The site addressed here, on a rhodanese domain-containing protein from a Gammaproteobacteria bacterium, poses a problem of mixed chemistry. Its largely helical surface sets leucines and aromatic rings beside both acidic and basic groups, so a binder must cover nonpolar patches while accommodating nearby charges. The binder is a nanobody (VHH), and residues are numbered sequentially along each chain rather than by an antibody scheme. All structures and outcomes below are computed predictions, and no binding has been measured.

Target sequence: MSDVQNWDPTLYTLGQTHRDLLNLVVANTTDNQLQLTLEQLDSLRAIFLIDARTWTEFASDKKDAEVVSWIKLFTLCPEQYSGFDREDDSPVIALVRVLRLRGGYPTYLTAWIKQHSTNRFLPHGSLADRLSKN

Starting nanobody: QVQLQESGGGSVQAGGSLRLSCVASGSTSSILLMDWYRQAPGKQRELVAGILPNGAASYGDFVKGRFTISRDNAKNTVYLQMDSLKPEDTAVYYCAALTYSPGSPFKLYWGHGTQVTVSS

A model of the two together, with the target as the first chain:
């Protein structure tokens, strides 16, 4: 039987509309200050809650610089706006992992993230797993 | 188009509980995020909580575990369980729904609000 009742399963996918939103917000950011409309804010909050596997799949075919810009965006969002997750389900963690596994993670980025976030799980994620799979 | 109807507001003593409901109608299959916001007189509207269809939720910083958002997708209804209420929680509470359709921008719809009054 269906695992979806009154909602469209494509709501959990990330695609070009989301990519365009992310890149527009990045382009409008100056001096690490986000300038979000209420619709942009709510939209970012919605996709911020989407799970790590979906973010991983979405980022897999995107350029390193684009993924870095989204890492920075989602590092800044919880510090400047209410309602973003500050625990180990931040998209930053999945996006960082994608870059690290493919050799595209800039050496400066960990320090930058720690400088701009109070979230103790960034950028590496939960400490619950000491099973080094990578 | 989406229409939202809140219910469950009212008056309660400090320390008490209330449960708000919001029923969505119209193009409900496109609803991604359902939110509660609140606005007290002379203050800005602020996020209380939001929830995705799969149950993933986030909360405004002031909530501190006192409120719980939940969602019944079959009924297109979102709930806000408010416990340990304080006079500072007195506000109009608004339901909001963020819709997404392929090829269209996100759009945010608002309900009319329901009054919550917490007396000391």
């Amino acid at each position: 039987m269906s695992d979806v009742q009154n909602w469209d399963p494509t709501l959990y996918t990330l695609g070009q509309t989301h990519r365009d939103l992310l890149n527009l917000v990045v382009a409008n950011t100056t001096d690490n200050q986000l300038q979000l409309t209420l619709e942009q804010l709510d939209s970012l909050r919605a996709i911020f809650l989407i799970d790590a596997r979906t973010w991983t799949e979405f980022a897999s075919d995107k350029k390193d610089a684009e993924v870095v810009s989204w890492i920075k965006l989602f590092t800044l969002c919880p510090e400047q706006y209410s309602g973003f997750d500050r625990e180990d389900d931040s998209p930053v963690i999945a996006l960082v992992r994608v870059l690290r596994l493919r050799g595209g993670y800039p050496t400066y980025l960990t320090a930058w993230i720690k400088q701009h976030s109070t979230n103790r799980f960034l950028p590496h994620g939960s400490l619950a797993d000491r099973l080094s799979k990578n | 188009q989406v229409q939202l109807q809140e219910s469950g507001g009212g008056s309660v003593q400090a320390g008490g509980s209330l449960r708000l409901s919001c029923v969505a109608s119209g193009s409900t299959s496109s609803i991604l995020l359902m939110d509660w916001y609140r606005q007290a007189p002379g203050k800005q509207r602020e996020l209380v909580a939001g929830i995705l269809p799969n149950g993933a939720a986030s909360y405004g910083d002031f909530v501190k575990g006192r409120f719980t958002i939940s969602r019944d997708n079959a009924k297109n209804t979102v709930y806000l369980q408010m416990d340990s209420l304080k006079p500072e929680d007195t506000a109009v509470y608004y339901c909001a729904a963020l819709t997404y359709s392929p090829g269209s921008p996100f759009k945010l719809y608002w309900g009319h609000g329901t009054q919550v009054t917490v007396s000391s």

In the starting model, the nanobody's CDR1 and CDR2 lie against the target's Trp7, Leu11, Tyr12, Ala46 and Leu49, while CDR3 reaches Thr17, His18 and Leu21. Framework residues help cover the target helix bearing Leu38, Asp42 and Arg45. Each trial alters the nanobody and is compared with the running best, initially this design.

In trial 1, Phe106→Leu in CDR3 ranks far lower than the starting design. The phenylalanine rests against the target's His18, Leu21 and Ser43, whereas the leucine variant cannot be placed with confidence. A smaller side chain may cover this patch less fully, a loss that this particular design seems unable to absorb.

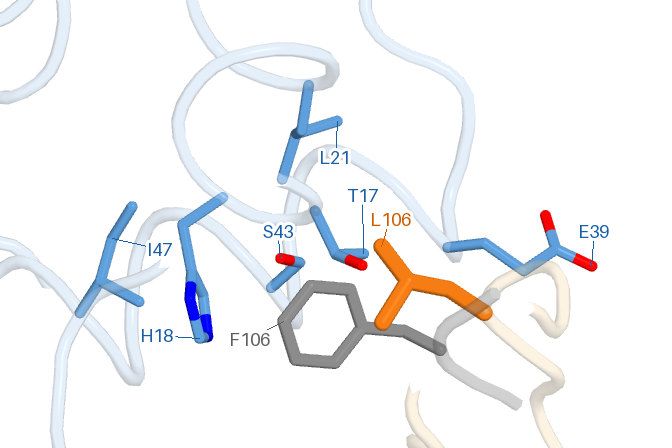
Phe106→Leu near target Thr17, His18, Leu21 and Ser43, with the old side chain in gray, the new one in orange and target residues in blue. Throughout, dashed lines are the polar contacts of just the one model drawn; the text counts only contacts that most of the models share.

Trial 2, Asp35→Glu in CDR1, ranks much lower. The aspartate forms a salt bridge with the target's Arg45 but also sits close to the like charge of target Asp42. Glutamate keeps that charge on a longer arm, plausibly adding crowding without relieving repulsion, and no reliable binding geometry emerges.

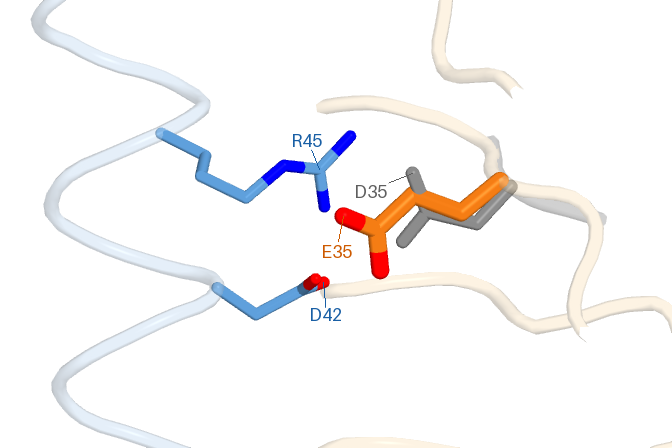
Asp35→Glu, laid onto the earlier design's pose, with target Asp42 and Arg45.

Gly50→Ser in CDR2 ranks far lower in trial 3. The glycine only grazes the target's Arg45, and with serine the docking becomes uncertain. Such slight contact does not explain the result, although the position may lack room for a side chain.

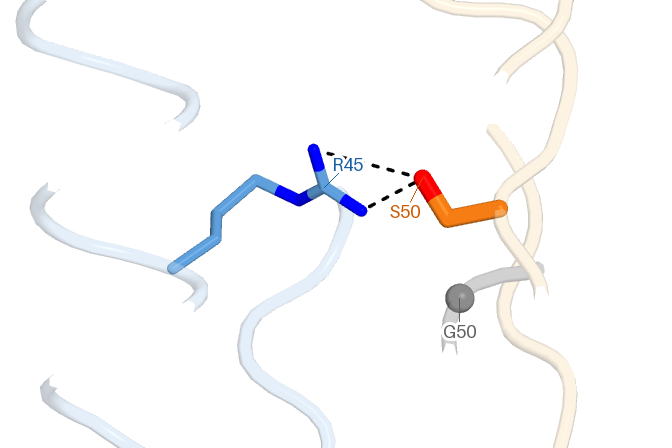
Gly50→Ser beside target Arg45.

With Asp35→Trp, trial 4 ranks well below the running best. Tryptophan removes the charge conflict with target Asp42 along with the salt bridge to target Arg45, and the complex is no longer confidently modelled. The indole is probably too bulky for this polar spot.

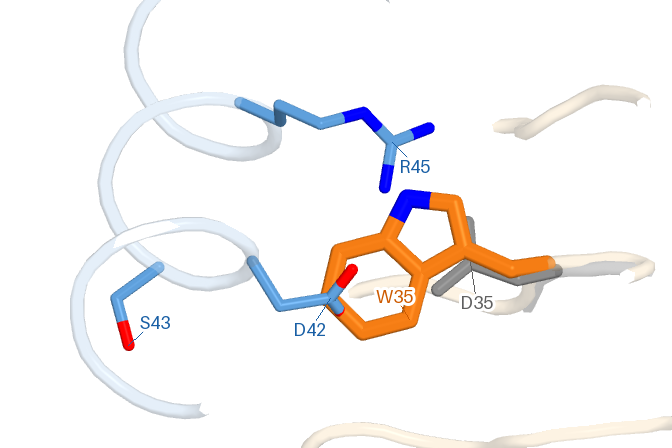
Asp35→Trp, laid onto the earlier design's pose, with target Asp42, Ser43 and Arg45.

Trial 5 makes Tyr59→Leu in CDR2 and ranks lower. The tyrosine has only marginal contact with the target's Gly83, yet the variant lacks a dependable pose. The contacts offer no explanation, though the ring might support the nanobody's own structure.

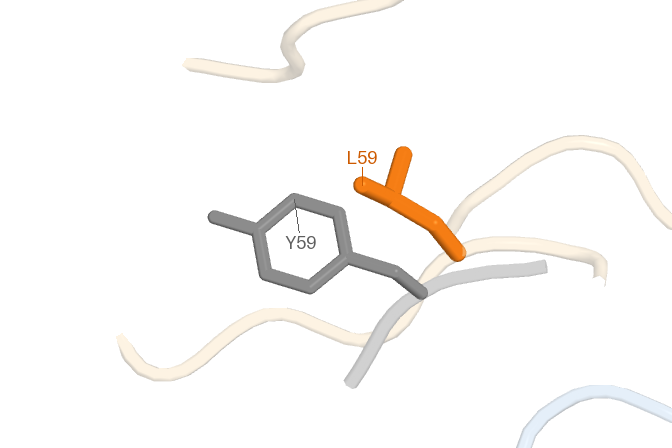
Tyr59→Leu, with no target residue close enough to be drawn.

Leu108→Arg in CDR3, trial 6, ranks far lower. The leucine packs against the target's Leu38 and Asp42 and makes a backbone hydrogen bond to Glu39. Arginine might seem suited to the acidic neighbors, but it yields no confident complex, suggesting that compact nonpolar packing matters more here than an opposite charge.

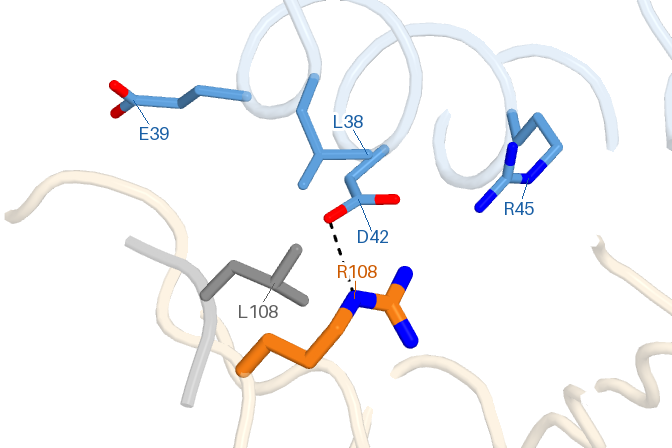
Leu108→Arg among target Leu38, Glu39, Asp42 and Arg45.

In trial 7, Asp35→Thr ranks far higher and becomes the running best. Threonine gives up the salt bridge to target Arg45 and hydrogen-bonds to target Asp42, so a likely repulsion becomes a favorable contact with little added bulk. The nanobody's Tyr37 now packs on Asp42 and hydrogen-bonds to Arg45, perhaps compensating for the lost bridge. Its Leu33 and Ser58 both disengage from that arginine, and Ser58 shifts its packing from target Leu49 to Gly83. Given the results with glutamate and tryptophan, small size and a neutral hydroxyl appear to suit this position.

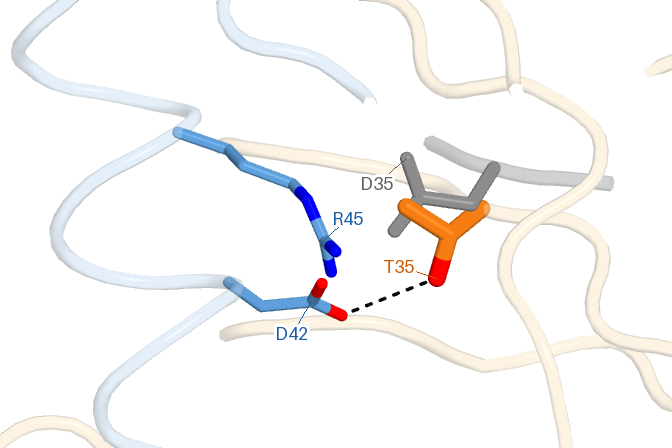
Asp35→Thr with target Asp42 and Arg45.

Trial 8, Ser29→Gly in CDR1, ranks about level with the Thr35 design and is not kept. A main-chain hydrogen bond to the target's Asp8 gives way to glancing contacts with Asn6 and Leu11. That bond apparently contributes little.

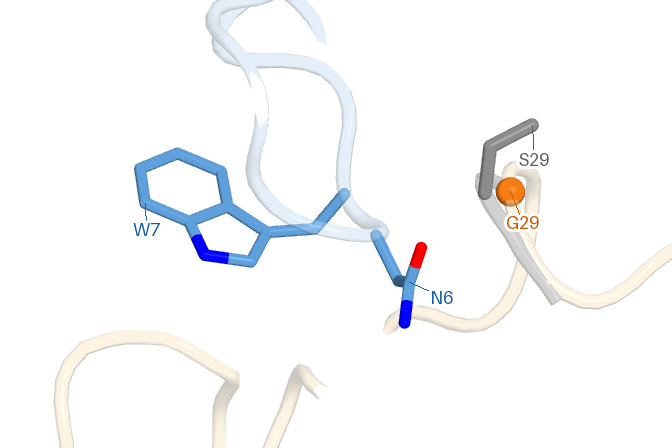
Ser29→Gly near target Asn6 and Trp7.

Leu33→Gly, also in CDR1, ranks much lower in trial 9. The leucine lies against the target's Asp42 and Ala46. Without it the nanobody adopts a different pose, in which the glycine merely brushes target Ala27. The side chain probably helps seat the binder on the helix, although glycine may also loosen the loop.

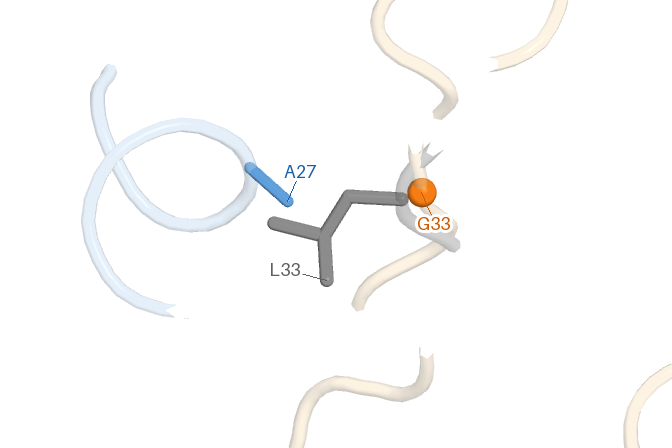
Leu33→Gly, with the old binder laid onto the new pose, near target Ala27.

Trial 10, Phe106→Lys, ranks far below the running best. Where the ring spans the target's Thr17, His18, Leu21 and Ser43, lysine retains only Ser43. The nanobody's Tyr100 also loses its packing on His18, and Thr35 its hydrogen bond to Asp42. A flexible, charged side chain seems poorly matched to this patch, and the disturbance spreads beyond it.

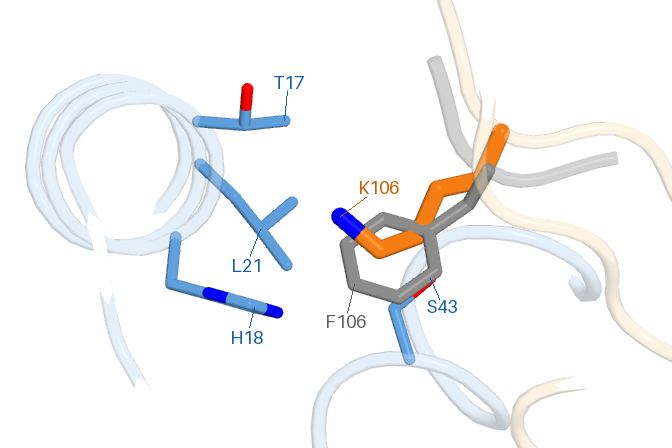
Phe106→Lys with target Thr17, His18, Leu21 and Ser43.

Ser58→Phe in CDR2 ranks higher in trial 11 and is carried forward with Thr35. The serine touches the target's Gly83 and hydrogen-bonds to its backbone. Phenylalanine forfeits that bond but packs on both Gly83 and target Arg45, while the nanobody's Pro102 gains contact with target Thr10. Aromatic rings pack well against arginine and exposed backbone, and the broader coverage plausibly outweighs the lost bond.

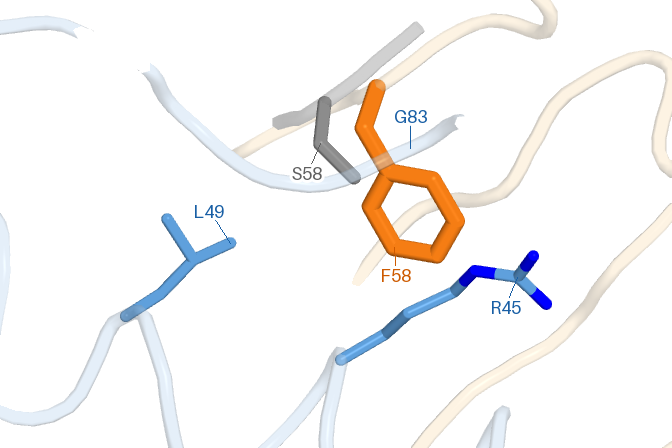
Ser58→Phe with target Arg45, Leu49 and Gly83.

Trial 12 applies Ser29→Gly to the new running best, and the ranking is essentially unchanged. The serine now only skims the target's Asp8 and Leu11, and glycine does the same while also grazing Gln5. The position appears peripheral, and serine stays.

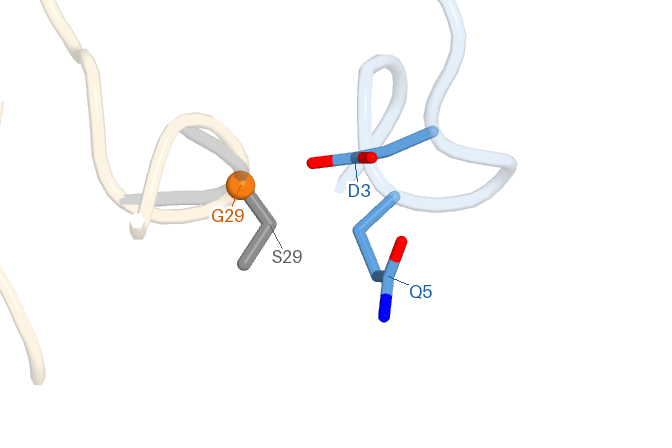
Ser29→Gly near target Asp3 and Gln5.

In trial 13, Pro53→Ser in CDR2 ranks higher, joining Thr35 and Phe58 in the running best. Proline packs against the target's Trp7 and Tyr12, whereas serine hydrogen-bonds to Tyr12 through both backbone and side chain. The nanobody's Leu32 also comes to rest on that tyrosine. Proline has neither an amide hydrogen nor a hydroxyl, so the gain plausibly comes from supplying polar partners while the ring stays covered.

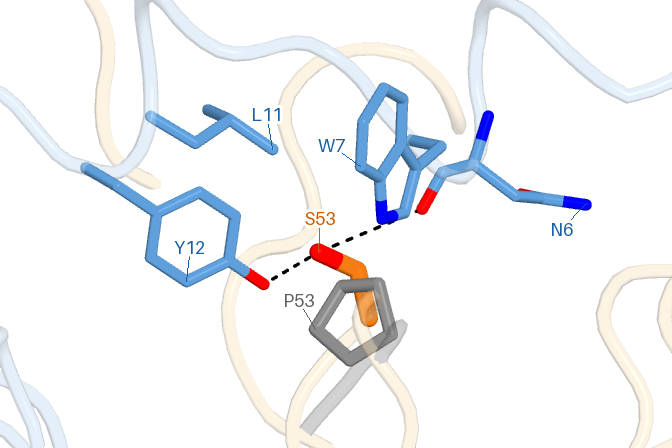
Pro53→Ser with target Asn6, Trp7, Leu11 and Tyr12.

Thr35→Tyr, trial 14, ranks far lower. Threonine hydrogen-bonds to the target's Asp42, and although tyrosine also carries a hydroxyl, the variant has no trustworthy pose. The ring presumably puts that group too far out and crowds the site, consistent with the other large residues tried here.

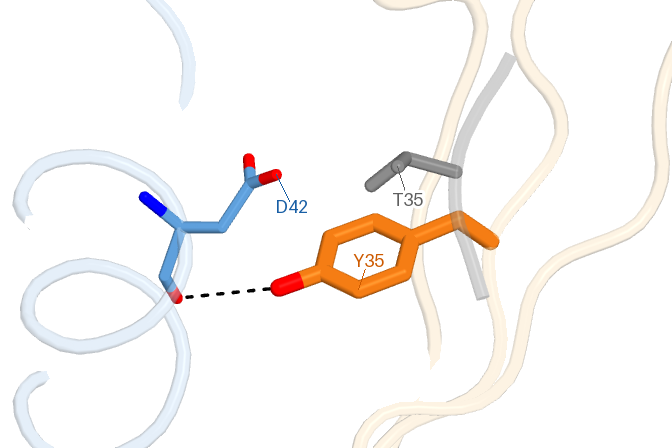
Thr35→Tyr beside target Asp42.

Trial 15 introduces Leu52→Lys in CDR2 and ranks much lower. The leucine sits on the target's Ala46 and Leu49, and with lysine the prediction settles on no confident arrangement. Burying a charge against these nonpolar residues is the likely cost.

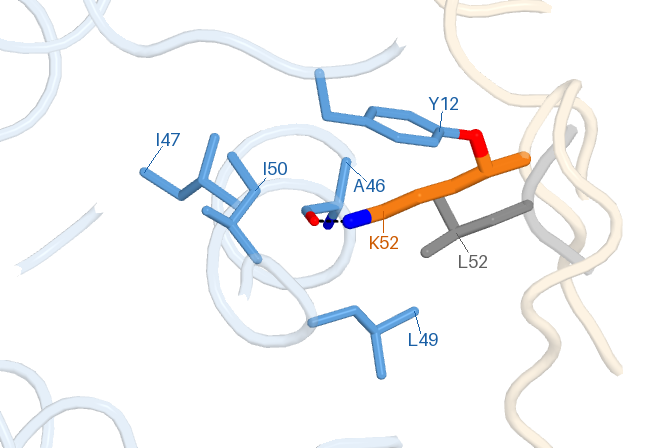
Leu52→Lys with target Tyr12, Ala46, Ile47, Leu49 and Ile50.

Phe106→Leu, now made on the design with three substitutions, ranks about the same as the running best in trial 16 and is not adopted. Of the ring's contacts with target Thr17, His18, Leu21 and Ser43, leucine keeps only Thr17, while the nanobody's Thr35 adds packing on target Asp42. The contrast with trial 1 suggests that the interface, now better supported elsewhere, depends less on this ring.

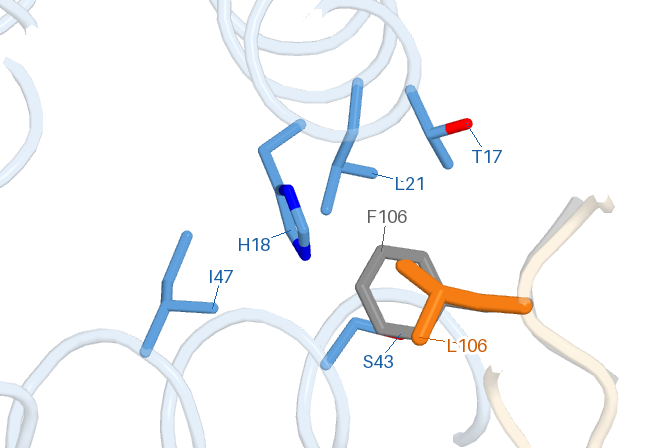
Phe106→Leu with target Thr17, His18, Leu21, Ser43 and Ile47.

In trial 17, Phe106→His ranks neither appreciably higher nor lower. Histidine gives up packing on the target's Thr17 and Leu21, but stays against Ser43 and hydrogen-bonds to both it and His18. The polar contacts appear to offset the lost coverage, and phenylalanine is retained.

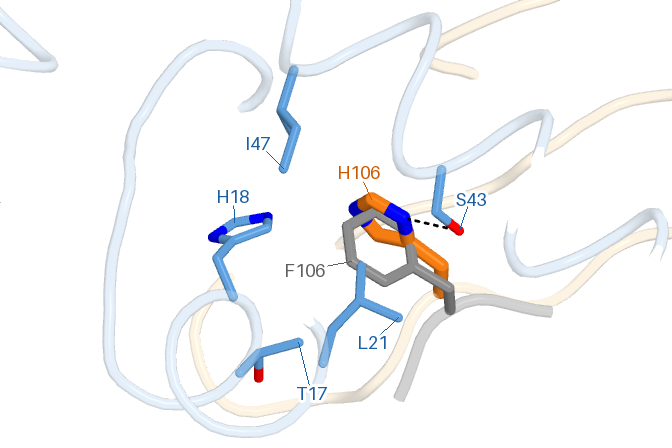
Phe106→His with target Thr17, His18, Leu21, Ser43 and Ile47.

Trial 18, Gly103→Ser in CDR3, ranks on a par with the running best and is not kept. The glycine makes faint contact with the target's Thr17, and the serine has no persistent partner. Within the loop, Tyr100 switches from packing on Thr17 to hydrogen-bonding with it, Pro105 gains packing there, and Phe106 trades Thr17 for target Ile47. These exchanges seem to cancel.

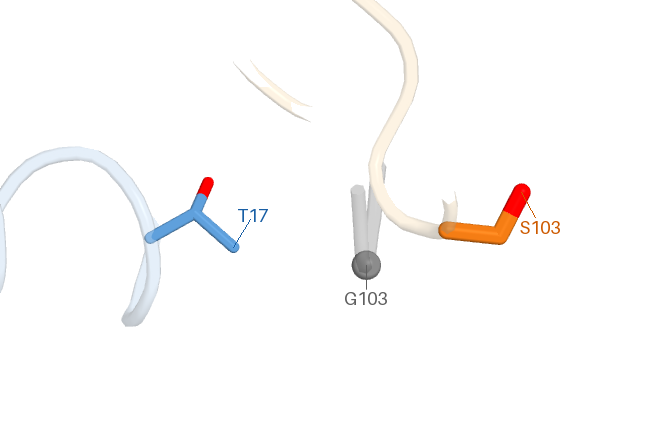
Gly103→Ser near target Thr17.

The best design overall is that of trial 13, Asp35→Thr + Pro53→Ser + Ser58→Phe. It ranks far higher than the starting nanobody, and its interface is predicted with confidence.

Final nanobody: QVQLQESGGGSVQAGGSLRLSCVASGSTSSILLMTWYRQAPGKQRELVAGILSNGAAFYGDFVKGRFTISRDNAKNTVYLQMDSLKPEDTAVYYCAALTYSPGSPFKLYWGHGTQVTVSS

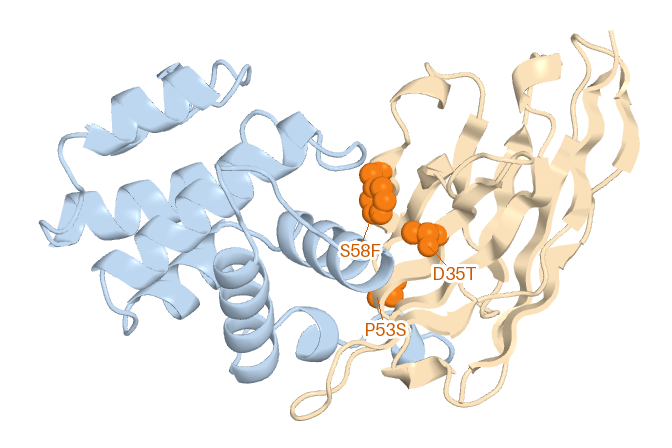
The whole final complex, with the target in pale blue, the binder in pale orange and the side chains that differ from the start as orange spheres.

Taken together, the predictions favor neutral hydrogen-bonding groups facing the target's Asp42 and Arg45, supplied by a small Thr35 and by Tyr37 on the binder. They also favor an aromatic ring at binder position 58, over target Arg45, Leu49 and Gly83, and a small polar residue at 53 that can hydrogen-bond to target Tyr12. Nonpolar packing surrounds these contacts, with binder Leu33 against target Asp42, Leu52 against Ala46 and Leu49, and Leu108 against Leu38. Binder Tyr100 and Phe106 cover the patch around target His18, where position 106 accepts leucine or histidine in the improved design, while serine and glycine serve about equally at 29 and 103. The models disfavor acidic or bulky residues at binder position 35, positive charges at 52, 106 and 108, removal of the Leu33 side chain, and the substitutions Gly50→Ser and Tyr59→Leu, even though the last two positions scarcely meet the target.